A histidine, one of three carried on helices, marks the site studied here on a DinB-like domain-containing protein from Bacillus. The site also includes aromatic side chains and charges of both signs.

Target sequence: MRKEDIIEEKSSFINWVNSLAQMDEELWFLPFREGSWGTADVVSHFITWDRFVISRRMPALLSKEEIPSEKIDADAMNMEAGQYARSGISKKMLISEFAEARKELLLLLEKLEPERFQELYPGRDMTIGQYFAGLIEHDHKHKKEIEDHWERYVKQTSRQ

Starting sequence of the 64-residue minibinder: KPLEEMTYEEAAEYFEKDGAEFDFMPIYYVIPIPLDDDYAAYLLYDASEDPSRLVRVEVYRRRR

Predicted structure:
Amino acid sequence: MRKEDIIEEKSSFINWVNSLAQMDEELWFLPFREGSWGTADVVSHFITWDRFVISRRMPALLSKEEIPSEKIDADAMNMEAGQYARSGISKKMLISEFAEARKELLLLLEKLEPERFQELYPGRDMTIGQYFAGLIEHDHKHKKEIEDHWERYVKQTSRQ
Amino acid sequence: KPLEEMTYEEAAEYFEKDGAEFDFMPIYYVIPIPLDDDYAAYLLYDASEDPSRLVRVEVYRRRR
């Protein structure tokens, strides 16, 4: 995946997440299904993982250094993100924090030369472009999940 | 048990016996499996799900 396409795809989520401000509070917190995440949890999850990439991945990419092998407790990170989303933080504030985190990531991505995206991620078997393509696929998976959830909610409430 | 039916935990235990190193893409647990001297398969498990299930297998040229 080319630098320009990665930046365009990651950037497009700022406007899309801003549009979620239109959700009412019930929908914002409503789980997609019993025991699952809801929209608030996903937005907080985006913030958490953007900040992870900013702090734990981008410095090594920019310095052209390998990152050491390390255990990542993704379950703990995801649980903390959900707790934060339900901590009393407002929908508007959480959406604003996502926009800030995504903009910071985009500024760092701009510092990588276009050619770097066709080069191997240091110490890995994938290209830097393939690494970010996986992140973009994940973004779209959650976007579809939220949009389907919103559509169901609107249909259900409009029949009442 | 076919690979696509294994959870991440089952696959991790299975391949750890062969000395596999594990990795993490921000949303994926990754198990790299050597195919030959030139190529490896990457098994990607969705870390946002419980249990984590195999999402795809990607083949890459091995780093030297």
């Amino acid at each position: 995946m080319r630098k320009e396409d990665i930046i365009e795809e990651k950037s497009s989520f700022i406007n899309w997440v801003n549009s979620l401000a239109q959700m009412d509070e019930e929908l914002w917190f409503l789980p997609f299904r019993e025991g699952s995440w809801g929209t608030a949890d996903v937005v907080s999850h985006f913030i958490t993982w953007d900040r992870f990439v900013i702090s734990r991945r981008m410095p090594a990419l920019l310095s052209k250094e390998e990152i050491p092998s390390e255990k990542i407790d993704a379950d703990a990170m995801n649980m903390e993100a959900g707790q934060y989303a339900r901590s009393g933080i407002s929908k508007k504030m959480l959406i604003s924090e996502f926009a800030e985190a995504r903009k910071e990531l985009l500024l760092l991505l701009e510092k990588l030369e276009p050619e770097r995206f066709q080069e191997l991620y240091p110490g890995r078997d994938m290209t830097i472009g393939q690494y970010f393509a996986g992140l973009i696929e994940h973004d779209h998976k959650h976007k579809k999940e939220i949009e389907d959830h919103w559509e169901r909610y609107v249909k259900q409430t409009s029949r009442q | 048990k076919p690979l696509e039916e294994m959870t991440y935990e089952e696959a991790a235990e299975y391949f750890e016996k062969d000395g596999a190193e594990f990795d993490f893409m921000p949303i994926y647990y990754v198990i790299p499996i050597p195919l030959d001297d030139d190529y490896a398969a990457y098994l990607l498990y969705d870390a946002s799900e419980d249990p984590s299930r195999l999402v795809r297998v990607e083949v890459y040229r091995r780093r030297r």

Every effect described rests on a computed assessment of a predicted interface, so neither structures nor outcomes are measured. All swaps are in the binder, and each trial is compared with the best variant so far, called the working design.

## Trial 1: Pro32 and Asp50

Any binding benefit from P32R + D50N?

Prediction: Yes, a large predicted benefit. The starting binder cannot be placed reliably on the target. Now Arg32, on strand 2, forms a salt bridge with the target's Asp125, and loop residue Asn50 rests against target Asp75. Adding a positive charge and removing a negative one plausibly suits these acidic partners. Both swaps enter the working design.

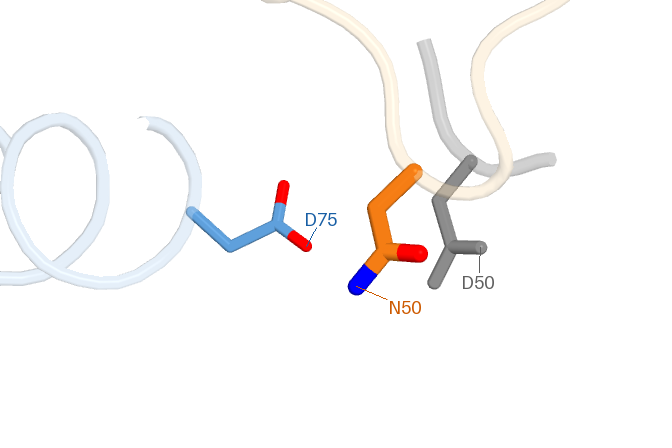
D50N beside Asp75, with the old side chain gray, the new one orange and the target residue blue. Each close-up shows one of several predicted models, with close polar atoms joined by dashes; a bond that most other predictions lack is treated as absent in the text.

## Trial 2: Met25 and Ile27

Is M25E + I27E expected to increase affinity for the target?

Prediction: No; a large decrease is expected. Met25, on strand 1, lies against the target's Tyr121, Met126 and Tyr131, while loop residue Ile27 meets target His45, Trp49 and His138. With two glutamates, no dependable binding arrangement emerges. Burying charges against these largely aromatic surfaces is probably costly, and neither swap is kept.

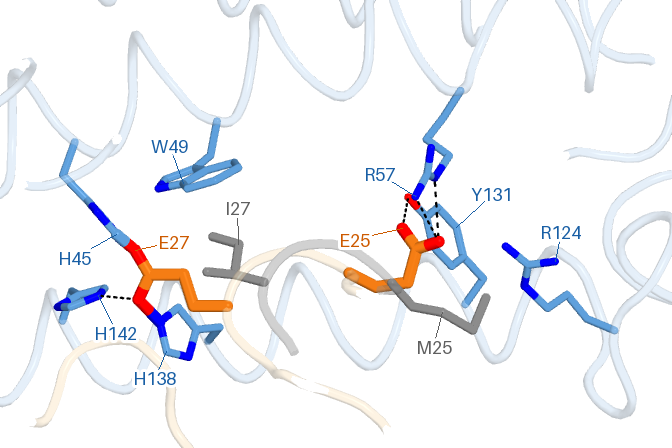
M25E + I27E, with target residues including His45, Trp49, Tyr131 and His138.

## Trial 3: Ile27 and Glu49

Could you tell me whether I27N + E49D improves affinity?

Prediction: No, modelled affinity drops sharply, and the binder's placement becomes uncertain. Asparagine puts a polar amide where Ile27 touches the target's His45, Trp49 and His138. Aspartate shortens the loop side chain that pairs with target Lys141. Either change could be responsible, and both are dropped.

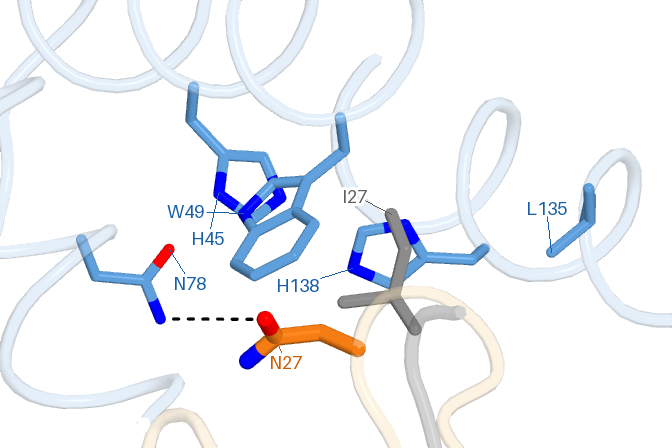
I27N among target His45, Trp49, Asn78, Leu135 and His138.

## Trial 4: Ser48

What would you expect S48T to do to binding strength, if anything?

Prediction: Probably weaken it greatly. Loop residue Ser48 touches the target's Trp37, and threonine also reaches target His45 and His142. Elsewhere, the binder's Phe22 gains a backbone hydrogen bond to target Ser69, but binder Tyr28 leaves target Gly134 and binder Tyr29 loses its hydrogen bond to target Ala74. The branched side chain may nudge the binder out of position. Serine stays.

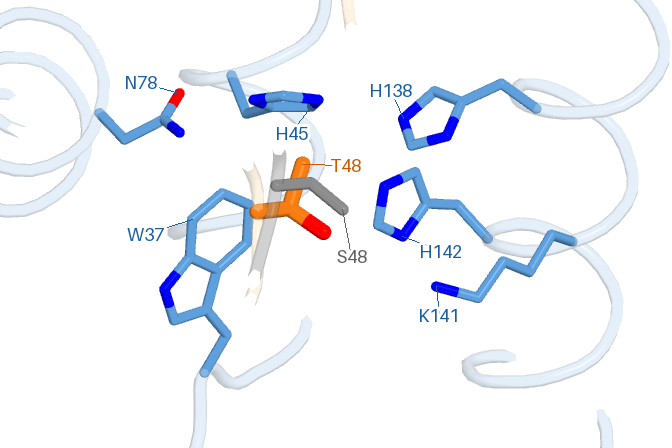
S48T near target Trp37, His45 and His142.

## Trial 5: Glu49 and Arg63

How would you describe the impact of E49M + R63L on binding?

Prediction: Strongly negative, most likely. Glu49 pairs with the target's Lys141. Arg63, near the binder's end, grips the target loop from Gly123 to Asp125 through packing, hydrogen bonds and a salt bridge. Nonpolar replacements can form neither salt bridge, which may explain why no reliable complex is predicted. The working design is unchanged.

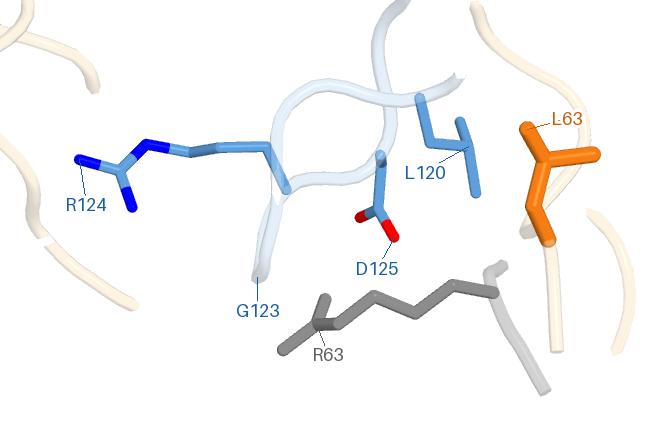
R63L beside target Leu120, Gly123, Arg124 and Asp125.

## Trial 6: Phe22 and Ser48

Does binding benefit from F22L + S48D?

Prediction: Yes, a large benefit is predicted. Position 22, on strand 1, only grazes the target's Ser69 with either side chain. Asp48 keeps the contact with target Trp37 and adds hydrogen bonds to target His138 and His142, plus a salt bridge with target Lys141. The binder's Pro26 also shifts from target Phe52 and Val53 to Met126, Gly134 and Leu135. A carboxylate among these hydrogen-bond donors seems the likelier cause, though the trial does not isolate it. Both swaps are carried forward.

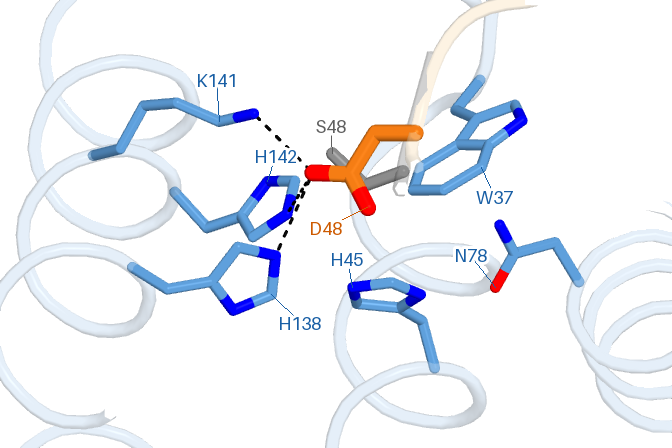
S48D among target Trp37, His138, Lys141 and His142.

## Trial 7: Asp23 and Tyr28

Should D23N + Y28R be expected to raise affinity?

Prediction: No; a steep fall is expected. On strand 1, Asp23's salt bridge with the target's Arg124 becomes a neutral hydrogen bond. On strand 2, Tyr28's hydrogen bond to target Glu137 becomes a salt bridge. The binder's Met25 also loses target Tyr121. The new charge pair apparently cannot offset the other changes, and both swaps are set aside.

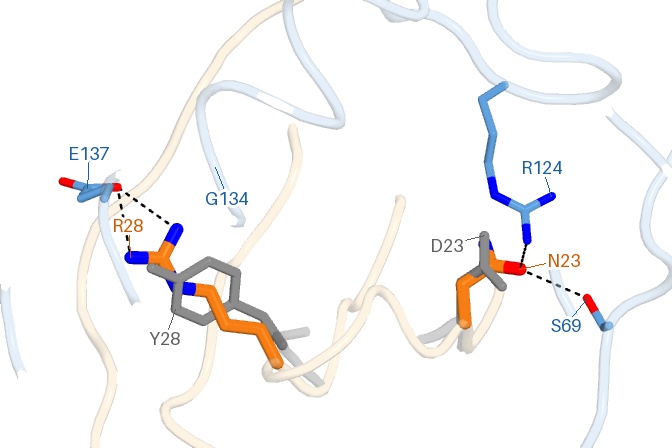
D23N + Y28R with target Ser69, Arg124, Gly134 and Glu137.

## Trial 8: Tyr29 and Asp48

Would you say that Y29Q + D48T improves affinity?

Prediction: No, predicted affinity falls a long way. Tyr29, on strand 2, rests on the target's Ala74 and hydrogen-bonds to its backbone, whereas glutamine finds no lasting partner. Thr48 touches target Trp37, His45 and His138 but lacks aspartate's hydrogen bonds and salt bridge. Both losses may matter, and the working design stands.

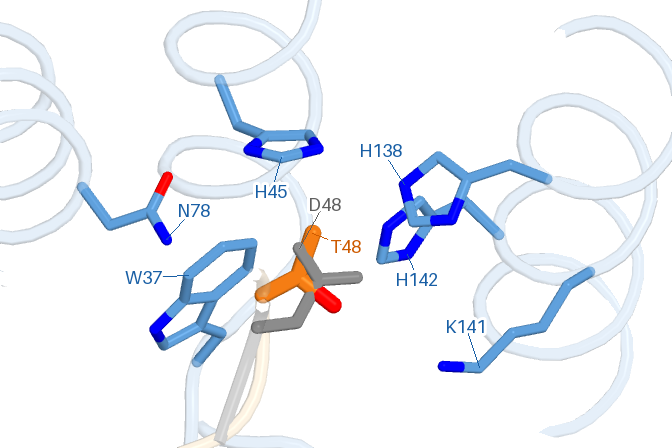
D48T near target Trp37, His45, His138 and Lys141.

## Trial 9: Asp48 and Glu49

What, if anything, should D48S + E49G do to binding strength?

Prediction: Probably weaken it considerably. Ser48 offers the target's Lys141 a hydrogen bond in place of a salt bridge, and the bonds to target His138 and His142 disappear. Glu49, now paired with target Arg33, gives way to a glycine with no persistent contact. Removing both charges likely leaves this loop poorly matched to its basic neighbours. Both acids remain.

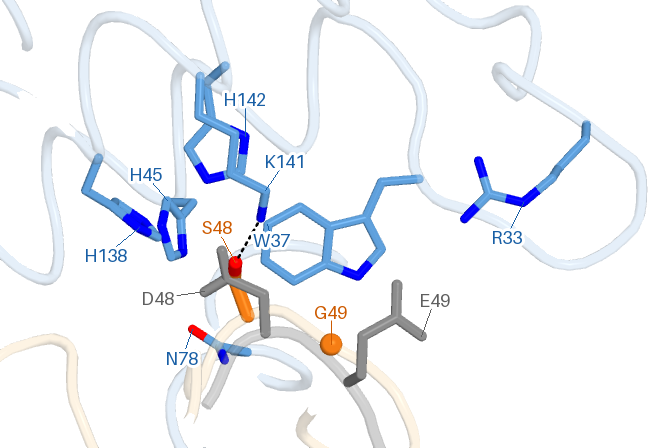
D48S + E49G with target Arg33, His138, Lys141 and His142.

## Trial 10: Phe24 and Met25

What impact would F24R + M25N have on binding?

Prediction: Very negative, most likely. Phe24, on strand 1, nestles among the target's Trp49, Phe52, Ile72 and Ala74, while Met25 covers target Tyr121, Met126 and Tyr131. The variant has no trustworthy docked position, presumably because charged and polar groups suit these greasy patches poorly. Neither swap is retained.

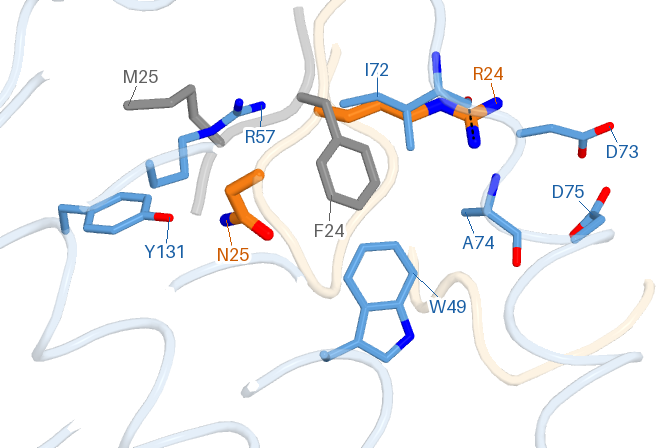
F24R + M25N near target Trp49, Ile72, Ala74 and Tyr131.

## Trial 11: Asn50

Any gain in binding from N50D?

Prediction: None. It is a large predicted liability. Asn50 hydrogen-bonds to the target's Asp75, whereas aspartate puts one negative charge beside another. Repulsion is the natural inference, and the binder's Met25 and Pro26 shift their packing too. This lone reversal suggests that D50N contributes in trial 1. Asparagine stays.

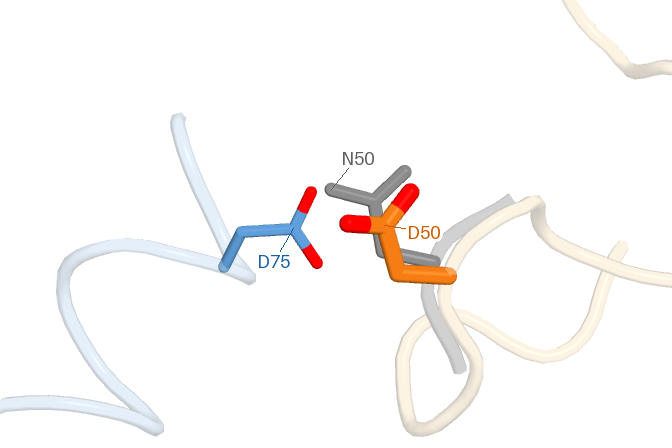
N50D beside target Asp75.

## Trial 12: Asp23

Is D23L expected to increase the binder's affinity?

Prediction: No; a large decrease is expected. Leucine still lies against the target's Arg124 but cannot form aspartate's salt bridge. Elsewhere, binder Pro26 loses target Met126, and binder Asn50 loses its hydrogen bond. Together with trial 7, this suggests that negative charge matters at position 23. Aspartate is retained.

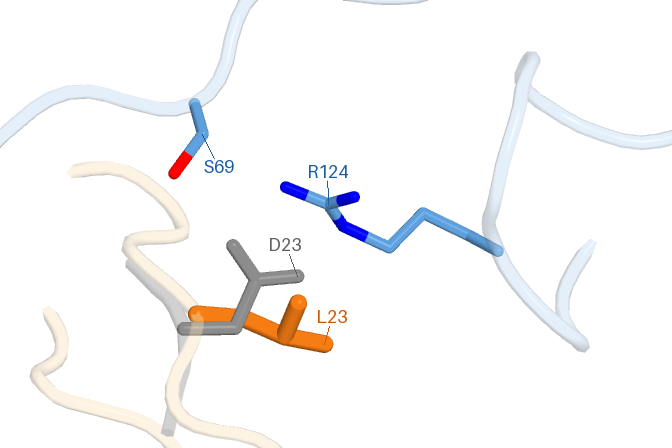
D23L with target Ser69 and Arg124.

## Trial 13: Asp46

Could you tell me whether D46E improves affinity?

Prediction: No, computed affinity is about steady. Either acid at this strand 3 position forms a salt bridge with the target's Lys141, whose flexible side chain probably accommodates the extra length. The hydrogen bond from binder Asn50 to target Asp75 disappears at no evident cost. The working design keeps Asp46.

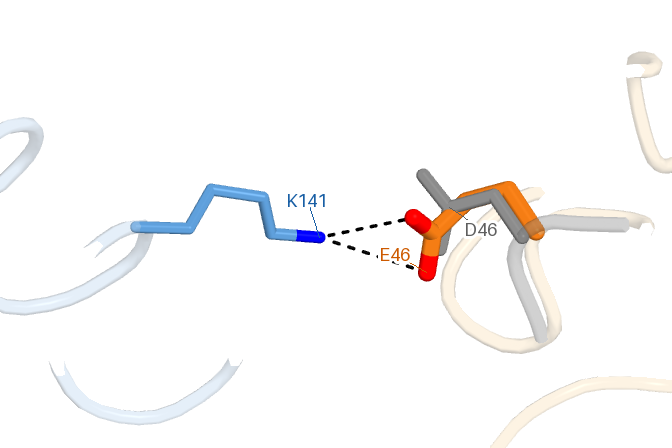
D46E beside target Lys141.

## Trial 14: Pro26

What would you expect P26W to do to the strength of binding?

Prediction: Probably strengthen it. Loop residue Pro26 touches the target's Met126, Tyr131, Gly134 and Leu135. Tryptophan keeps all but the last and hydrogen-bonds to the backbone of target Gln130 and Tyr131. Its broad ring and its ability to donate hydrogen bonds, which proline lacks, seem to outweigh the loss of hydrogen bonds from binder Tyr28 and Asn50. Trp26 joins the working design.

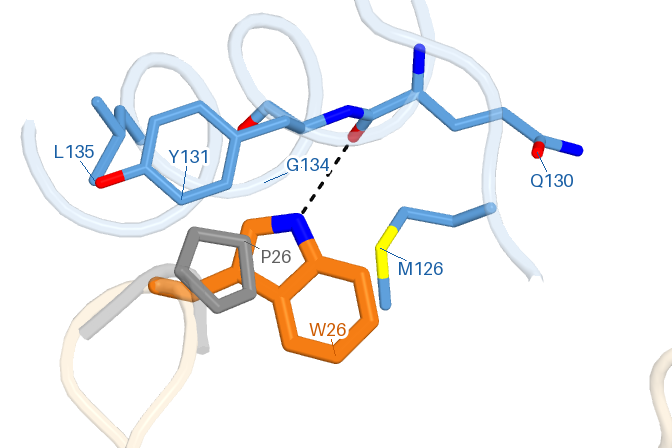
P26W against target Met126, Gln130, Tyr131, Gly134 and Leu135.

## Trial 15: Arg61

How would you describe the effect of R61L on binding?

Prediction: Negligible, most likely. Arginine and leucine alike merely brush the target's Asp125 from strand 4. The position appears too peripheral for its charge to matter, and the swap is not adopted.

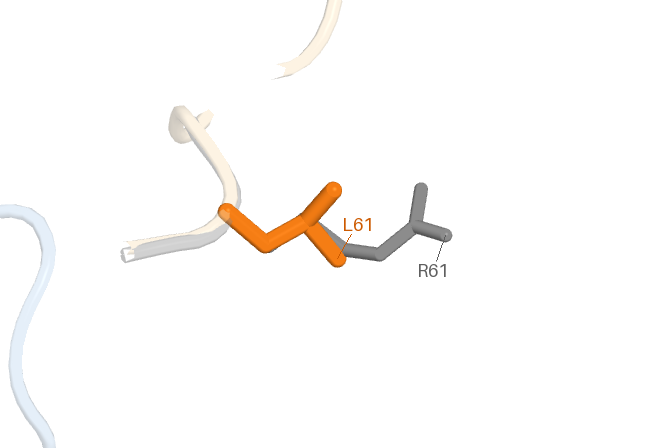
R61L, with no target residue close enough to draw.

## Trial 16: Tyr60

Any binding benefit from Y60F?

Prediction: No predicted benefit, and no real harm. Both rings sit against the target's Asp125 and Met126 from strand 4, suggesting that the hydroxyl adds little. Tyrosine stays.

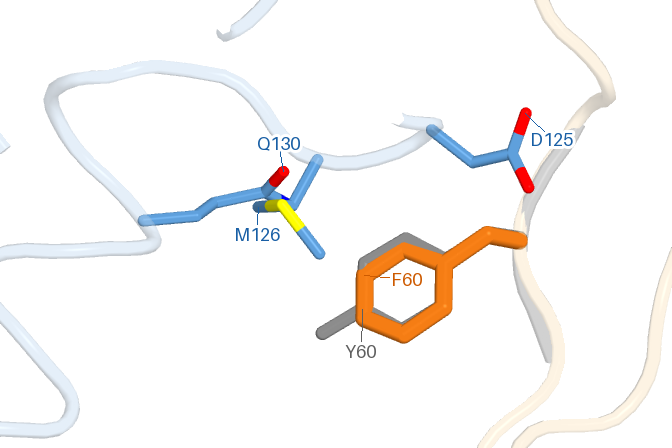
Y60F near target Asp125, Met126 and Gln130.

## Trial 17: Arg56

Is higher affinity expected from R56N?

Prediction: No; little change is expected. Arg56, on strand 4, forms a salt bridge with the target's Glu137, while asparagine makes no consistent contact. The contacts do not explain why this bridge is dispensable. The working design keeps arginine.

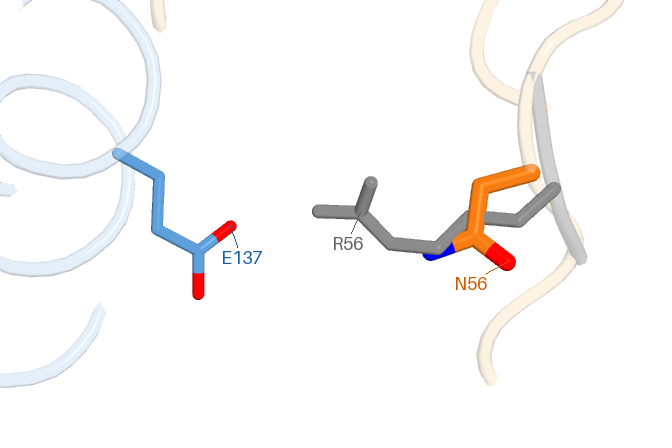
R56N beside target Glu137.

## Trial 18: Met25

Can you say whether M25D improves affinity?

Prediction: No, modelled affinity drops steeply. Met25 spreads across the target's Tyr121, Arg124, Met126 and Tyr131. Aspartate gains a salt bridge with target Arg124 and still touches target Met126, but loses both tyrosines. Binder Asp48 also loses a hydrogen bond to target His45. Nonpolar packing seems worth more here than a charge pair, consistent with trials 2 and 10. Methionine stays.

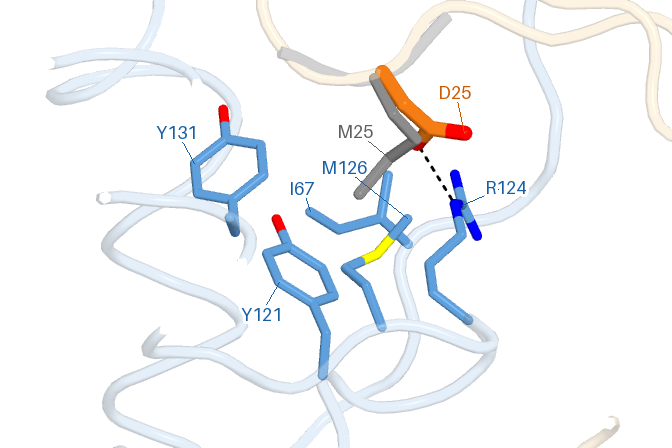
M25D among target Tyr121, Arg124, Met126 and Tyr131.

## The resulting design

The best variant overall comes from trial 14. It carries F22L + P26W + P32R + S48D + D50N, has a confidently predicted interface and ranks far above the start.

Final sequence: KPLEEMTYEEAAEYFEKDGAELDFMWIYYVIRIPLDDDYAAYLLYDADENPSRLVRVEVYRRRR

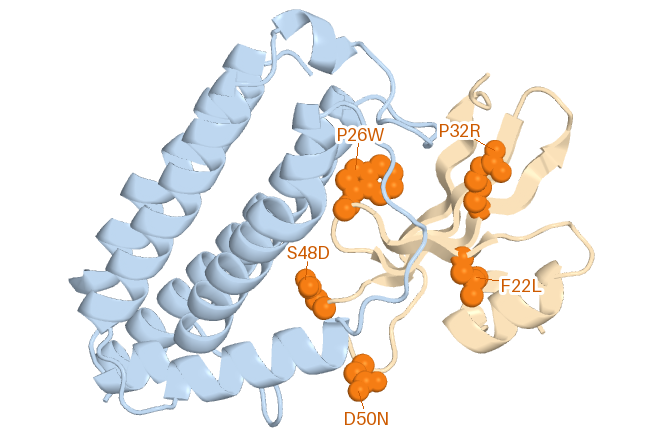
The final complex, with the target pale blue, the binder pale orange and side chains that differ from the start as orange spheres.

## What this target wants

The predictions favor a hydrophobic stretch at binder positions 24 to 27. Phe24 and Ile27 cover the surface around the target's Trp49, while Met25 and Trp26 cover target Met126 and Tyr131. Single swaps support methionine at 25 and tryptophan at 26; the evidence for 24 and 27 comes from paired swaps.

Around this core, they favor matched charges. Binder Asp23 faces target Arg124, and binder Asp48 meets the target's histidines and Lys141. Binder Arg32 and Arg63 both engage target Asp125, though neither is tested alone. Beside target Asp75, neutral Asn50 is preferred to an acid. There is more freedom at binder position 46, which takes either acid, at 60, which takes tyrosine or phenylalanine, and at 56 and 61, which can each give up arginine.

The predictions argue against acids or small amides in the hydrophobic stretch, threonine at 48, aspartate at 50 and loss of the negative charge at 23.